# Tuning a minibinder against a Caenispirillum MEDS domain

The target is a MEDS domain-containing protein from Caenispirillum, possibly a single domain of it.

Target sequence: MDAIGRIMAGVLANGGSTDYFACETELDLIHDHLVQRGIPRELLAEPHFQFRDARSTYAPGGRFDPAAMLSTLRRAYADMHGKVSGTVFFTGEMDWSLDPGLPGVDDLVSYERQVNAVVTDSPFSAICQYDARLFDGELLFQILKAHPLMLVRNQIVPNPYYEPPSEAEARACCDGHAHGHA

Starting minibinder, 63 residues: SDDLILFFFTGFDIAPEELLDEVDEAEDEEEAEEIIREYAEENGYEEEVEFPEERPVIFFKKQ

Structure prediction before any mutation:
């Protein structure tokens, strides 16, 4: 059962929006899955549904910069917030971060921790998808500690291993991402 | 089987366990909805947001 497809279908059916960042999953697969779940094809287009290349979205110009990606999420939320009546939802396949030649991937855990602050100001919902066959277990444990919630057996549950940001981490995020100075 | 690990973020508040227990004890859907609505009003929430799941997870949008 594809838990991601279930959530996307529910968001779309309730008048929300879904933006899918794909590494290897093809658009036709996502569309066919949503149609099979009863989503009319009118909802498989903007503003309700977008499909983007994950590598190009997370690492434009061939570099992963967490601040740039967090800004991308804020702008995408702001653009969509007035266009739909329901939840703004993002989901991304994280396999792009496994490219050994991609500068900036060492900041992946820091990025994941900072998304928590972004959703406070831009109240969207999101799922980050990690293939346990591809990601190292030590890295996955560090990413686990960055997330207050998980999707387990089609249920959203609290993550007991979540470590809230330290004072230093919270300060660095806010200082580096000051929004109102221009 | 389950090779994907799925991490969830949300900008909504999540219903506390005590509320979910009260909703589970409701006689019918109308009583459950009234319990949720009263909680939302008492706590200054505008509306609930839910995702389609086997067990409902109740989210609240803050004003």

The site centers on target strands spanning Ser125 to Asp131 and Leu149 to Val152, bordered by helices. The binder's first strand pairs with both through backbone hydrogen bonds, and all mutations are made in the binder. None of these binders has been made or assayed, so structures and outcomes alike are computed.

## Trial 1: Gln63→Asn

Gln63→Asn is predicted to be neutral, and the starting design stays. Neither amide makes a lasting target contact from the end of the chain. Binder Phe12 gains packing against target Thr87, without evident benefit.

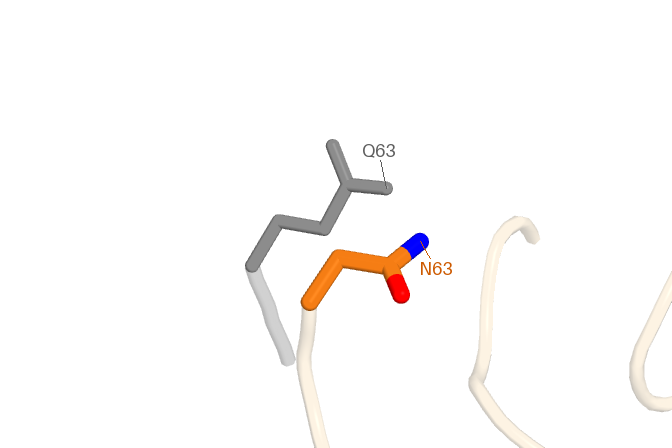
Gln63→Asn, with the old side chain gray and the new one orange; target residues, blue in close-ups, are too distant to appear here. The close-ups each come from a single predicted structure, whose polar contacts are dashed; a bond that most other predictions lack is treated as absent in the text.

## Trial 2: Phe7→Ala

Phe7→Ala scores below the starting design. In the first strand, Phe7 pairs its backbone with target Cys128 and rests its ring against target Tyr130, Ile143, Leu144, His147 and Met150. The alanine variant cannot be placed reliably, probably because a methyl group leaves this largely hydrophobic pocket unfilled.

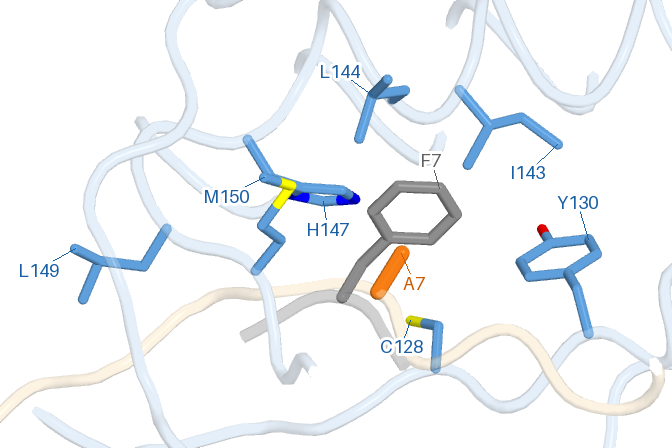
Phe7→Ala among target Tyr130, Ile143, Leu144, His147 and Met150.

## Trial 3: Gly11→Ser

With Gly11→Ser, predicted binding is weaker. Gly11, in the loop after the first strand, forms a backbone hydrogen bond with target Phe124, whereas the serine variant has no dependable binding geometry. The loop may need glycine's small size or conformational freedom.

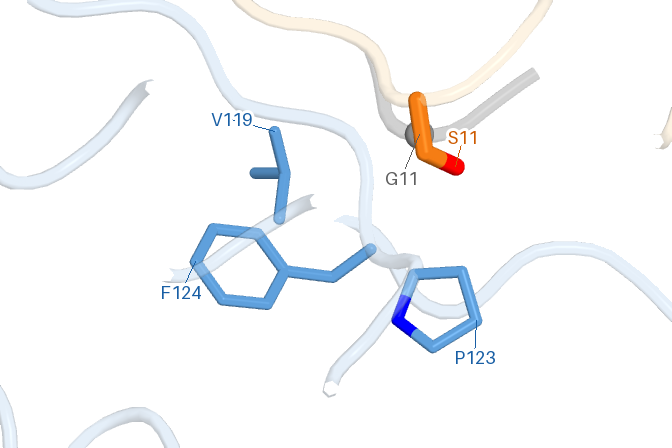
Gly11→Ser beside target Val119, Pro123 and Phe124.

## Trial 4: Gly11→Asp

Gly11→Asp is predicted to be deleterious, so glycine stays. The complex is too uncertain to show whether the bond to target Phe124 survives. Since neutral serine also loses, having a side chain here may matter more than its charge.

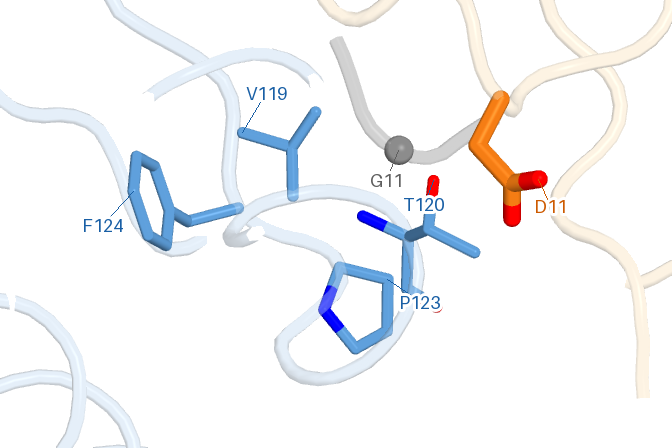
Gly11→Asp, overlaid on the earlier pose, near target Val119, Pro123 and Phe124.

## Trial 5: Thr10→Pro

Thr10→Pro scores far above the starting design and gives the best design so far. Threonine in this loop hydrogen-bonds to target Ser125; proline instead packs against target Asn116, Val119 and Pro148, and the binder shifts.

Binder Leu4 moves from target Asp131 to Gln129, binder Ile5 reaches target Val152, and binder Phe8 trades target Ser125 for Ile7. The bond between binder Gly11 and target Phe124 disappears, so it is evidently dispensable. Proline restricts the backbone and offers a nonpolar ring, which plausibly holds the loop in a shape that packs better.

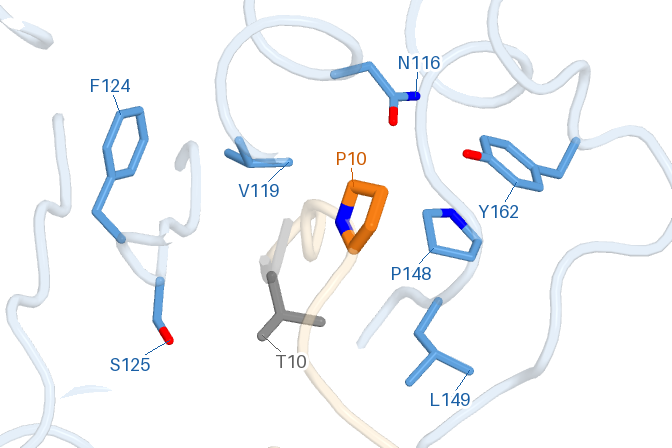
Thr10→Pro with target Asn116, Val119, Ser125 and Pro148.

## Trial 6: Phe9→Tyr

Added to the Pro10 design, Phe9→Tyr makes predicted binding much weaker. Loop residue Phe9 nestles among target Glu112, Val115, Ala126, Cys128 and His147, its backbone bonded to Ala126. Tyrosine leaves the binder's placement unresolved, suggesting that the pocket lacks room or a partner for the hydroxyl.

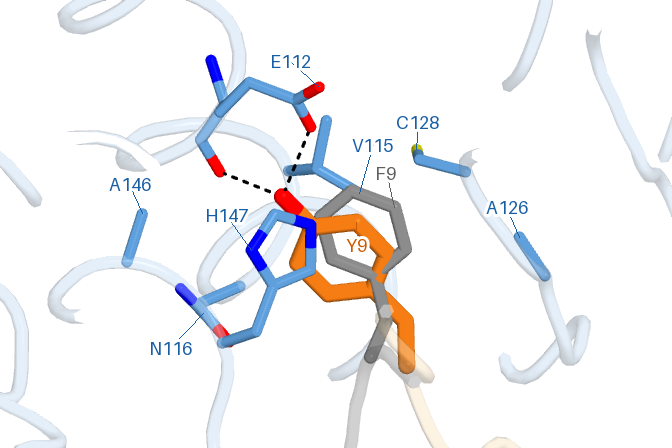
Phe9→Tyr among target Glu112, Val115, Ala126, Cys128 and His147.

## Trial 7: Asp2→Phe

Asp2→Phe is predicted to be strongly deleterious. Asp2, in the N-terminal loop, only grazes target Arg153, and the variant yields no trustworthy complex. Losing a negative charge near arginine may contribute, but so slight a contact does not explain the large effect.

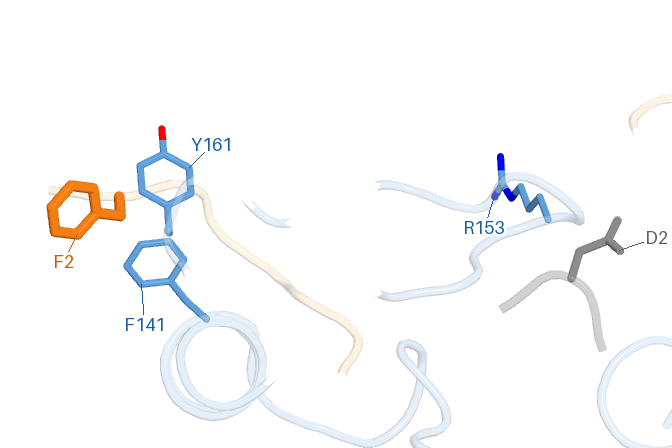
Asp2→Phe, overlaid on the earlier pose, near target Phe141, Arg153 and Tyr161.

## Trial 8: Phe9→Met

Phe9→Met scores far below the best design so far. No reliable arrangement replaces the ring's packing against target Val115, Cys128 and His147. Methionine is nonpolar but flexible, so hydrophobicity alone seems insufficient here.

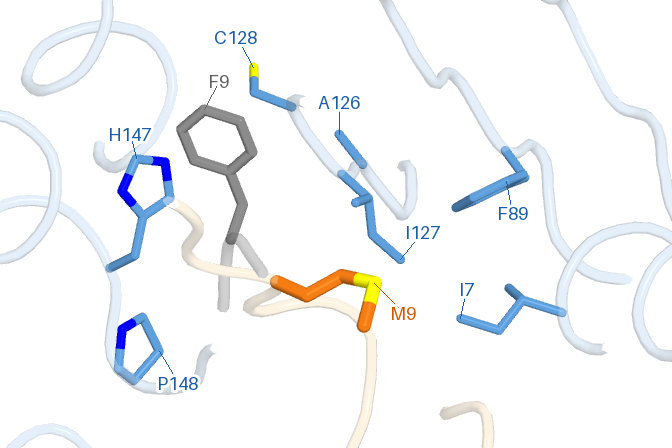
Phe9→Met, overlaid on the earlier pose, near target Ala126, Cys128 and His147.

## Trial 9: Phe12→Leu

Predicted binding is much weaker with Phe12→Leu. From the second strand, Phe12 lies over target Ser125 and Ile127. Leucine's contacts cannot be assigned, but its smaller, branched side chain may cover this surface less well.

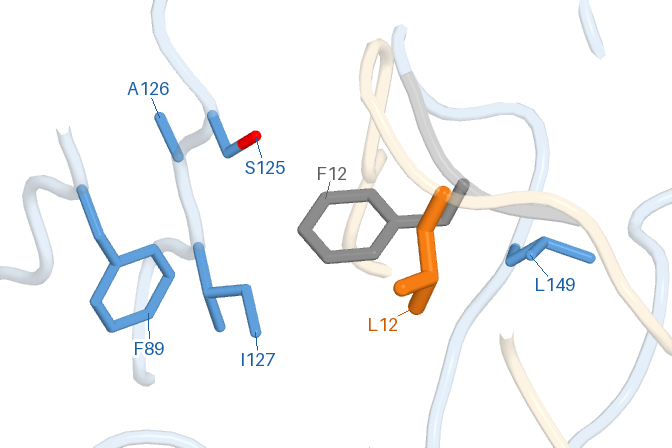
Phe12→Leu, overlaid on the earlier pose, near target Ser125 and Ile127.

## Trial 10: Phe9→Leu

Phe9→Leu also scores far below the Pro10 design. The fit beside target Ala126 and Cys128 gives way to an ill-defined complex. Leucine preserves nonpolar character but probably lacks the ring's reach and flat face.

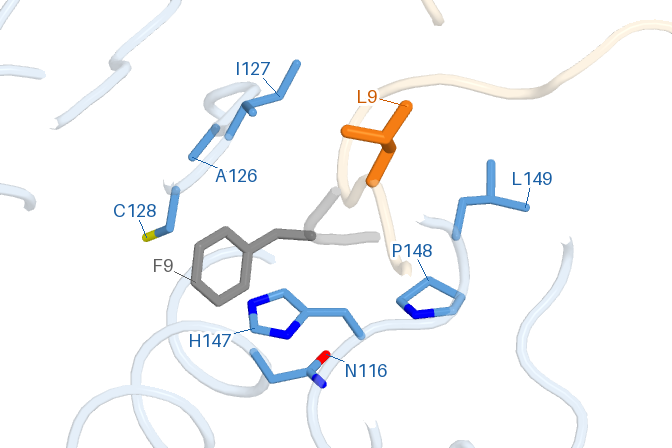
Phe9→Leu, overlaid on the earlier pose, near target Ala126, Cys128 and His147.

## Trial 11: Val49→Glu

Val49→Glu is predicted to be highly deleterious. In the third strand, Val49 leans on target helix residues Arg6 and Ile7; with glutamate, the docking is uncertain. Despite the nearby arginine, this spot appears to favor nonpolar packing, and valine is also the better strand former.

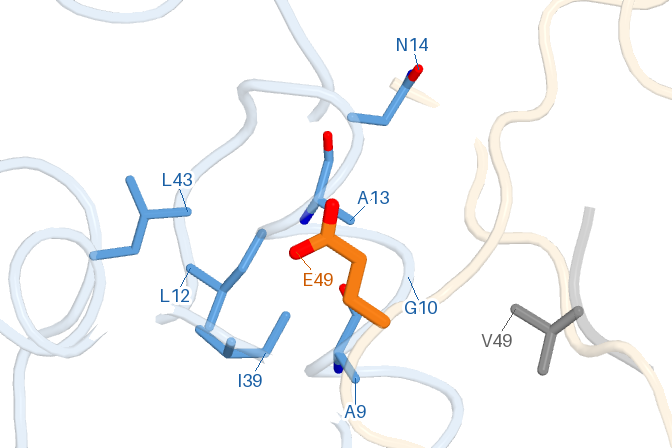
Val49→Glu, overlaid on the earlier pose, near target Gly10, Ala13 and Asn14.

## Trial 12: Glu47→Leu

Glu47→Leu leaves predicted binding far weaker. Also in the third strand, Glu47 touches target Val11 and Asn14 and hydrogen-bonds to target Asn14, Thr87 and the Val11 backbone. The variant has no convincing placement, perhaps because leucine's side chain cannot form these bonds.

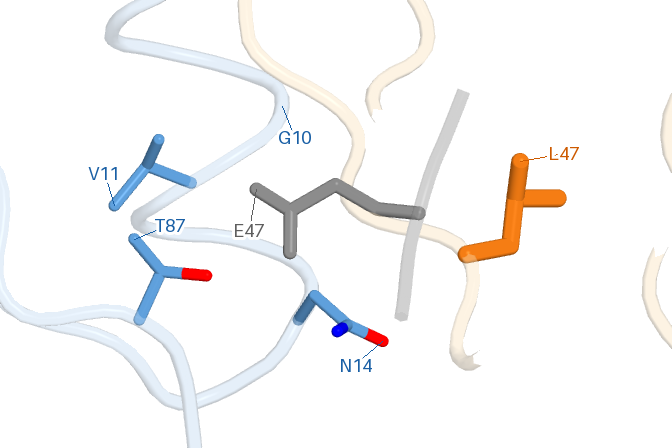
Glu47→Leu, overlaid on the earlier pose, near target Val11, Asn14 and Thr87.

## Trial 13: Ile58→Glu

Ile58→Glu falls far below the best design so far. Ile58, in the fourth strand, meets target Ile156, while glutamate's position is undetermined. Burying a carboxylate against that hydrocarbon would likely be costly.

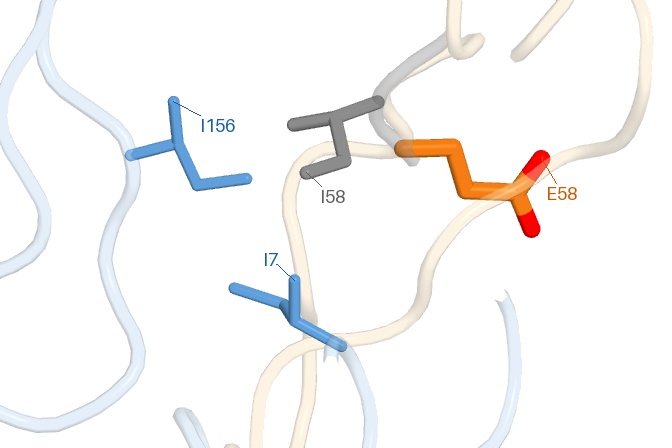
Ile58→Glu, overlaid on the earlier pose, near target Ile7 and Ile156.

## Trial 14: Glu54→Leu

For Glu54→Leu, predicted binding is much weaker. This loop glutamate merely brushes target Gln155, and the variant gives no reliable interface. The contacts do not explain the loss.

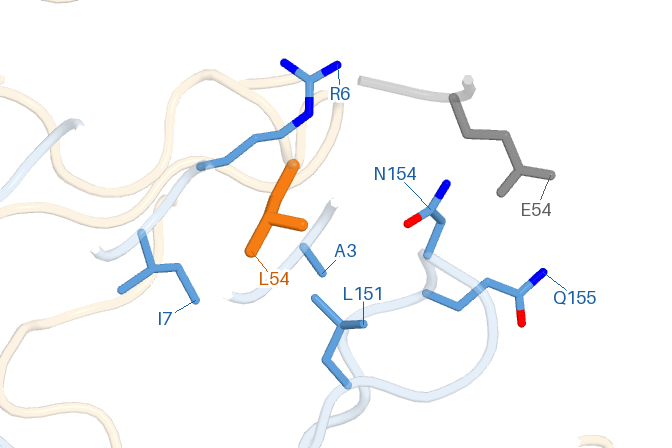
Glu54→Leu, overlaid on the earlier pose, near target Arg6, Asn154 and Gln155.

## Trial 15: Phe9→Pro

Phe9→Pro is predicted to be strongly deleterious. Proline removes both the aromatic ring and the backbone NH available for pairing with target Ala126. No clear binding mode emerges, and either loss could be responsible.

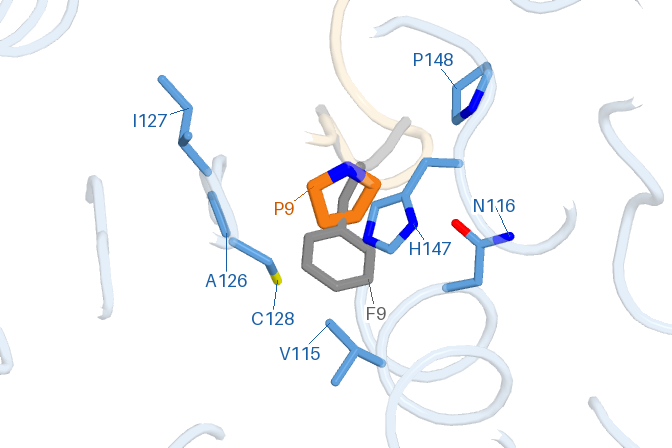
Phe9→Pro with target Val115, Ala126, Cys128 and His147.

## Trial 16: Glu46→Asn

Glu46→Asn scores far below the Pro10 design. In the third strand, Glu46 hydrogen-bonds through its backbone to target Asn14 and through its side chain to the backbone of target Thr87. The variant's contacts are uncertain, but the shorter, uncharged asparagine may fail to reach Thr87.

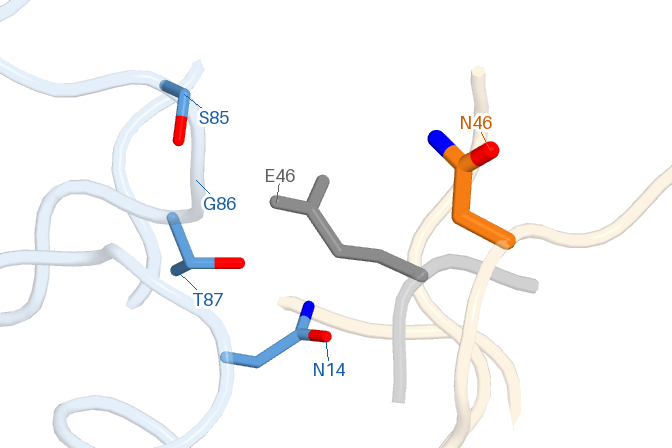
Glu46→Asn, overlaid on the earlier pose, near target Asn14, Gly86 and Thr87.

## Trial 17: Glu47→Lys

Glu47→Lys greatly weakens predicted binding. Lysine puts a positive hydrogen-bond donor where glutamate offers acceptors to target Asn14 and Thr87, and the complex becomes poorly defined. Together with the leucine result, this suggests a preference for the carboxylate.

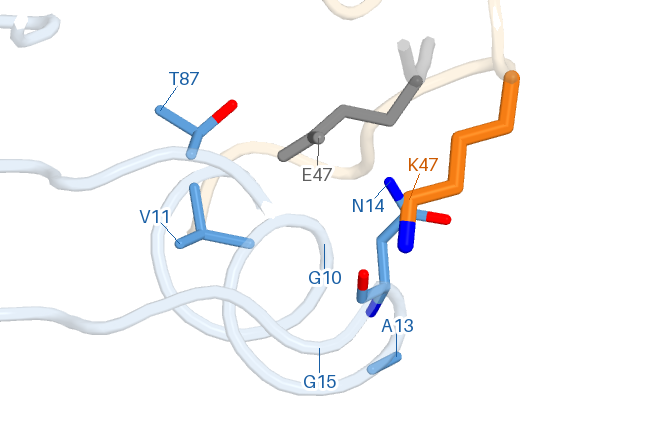
Glu47→Lys, overlaid on the earlier pose, near target Val11, Asn14 and Thr87.

## Trial 18: Pro56→Gln

Pro56→Gln is predicted to be strongly beneficial and is carried forward with Pro10. Both residues pack against target Ile156 from the fourth strand, but glutamine adds a hydrogen bond to that residue's backbone.

Elsewhere, binder Phe7 gains packing with target Cys128, binder Phe8 and Phe51 lose contact with target Leu151, and binder Glu47 stops packing against target Val11. The new bond plausibly drives the gain, although removing a proline may also make the strand more regular.

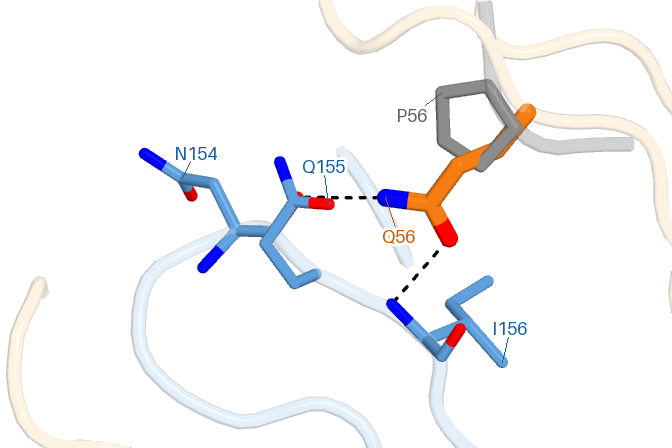
Pro56→Gln beside target Asn154, Gln155 and Ile156.

## What the predictions favor

The best design overall carries Thr10→Pro/Pro56→Gln and scores far above the start, with a confidently modelled interface.

Final sequence: SDDLILFFFPGFDIAPEELLDEVDEAEDEEEAEEIIREYAEENGYEEEVEFPEERQVIFFKKQ

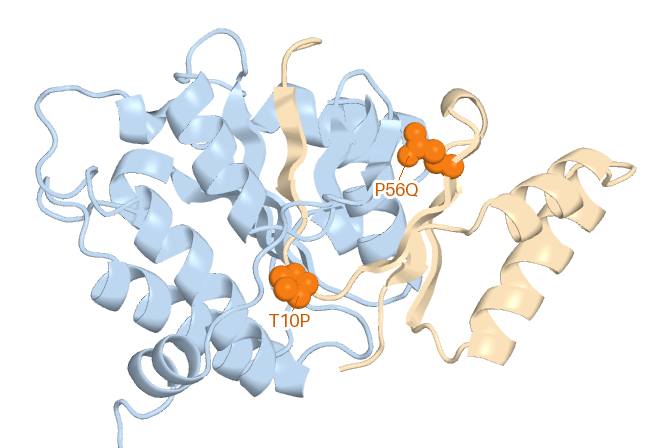
The final complex, with the target pale blue, the binder pale orange, and binder Pro10 and Gln56 as orange spheres.

The predictions favor a binder whose residues 3 to 9 pair their backbone with the target along Ala126 to Ala132 on one side and Leu149 to Leu151 on the other. Binder Phe7 and Phe9 fill neighboring pockets, and Phe12 covers target Ser125 and Ile127. Position 9 appears especially selective, preferring phenylalanine to tyrosine, methionine, leucine and proline.

Around this core, the favored binder has proline at 10 for loop packing, glutamine at 56 to bond with the target backbone, nonpolar side chains at 49 and 58, and glutamates at 46 and 47 near target Asn14 and Thr87.

The predictions disfavor shrinking the tested aromatic rings, putting a carboxylate at 49 or 58, and, at least in the starting loop, replacing Gly11. They also disfavor hydrophobic replacements for binder Asp2 and Glu54, even though these residues make little contact with the target.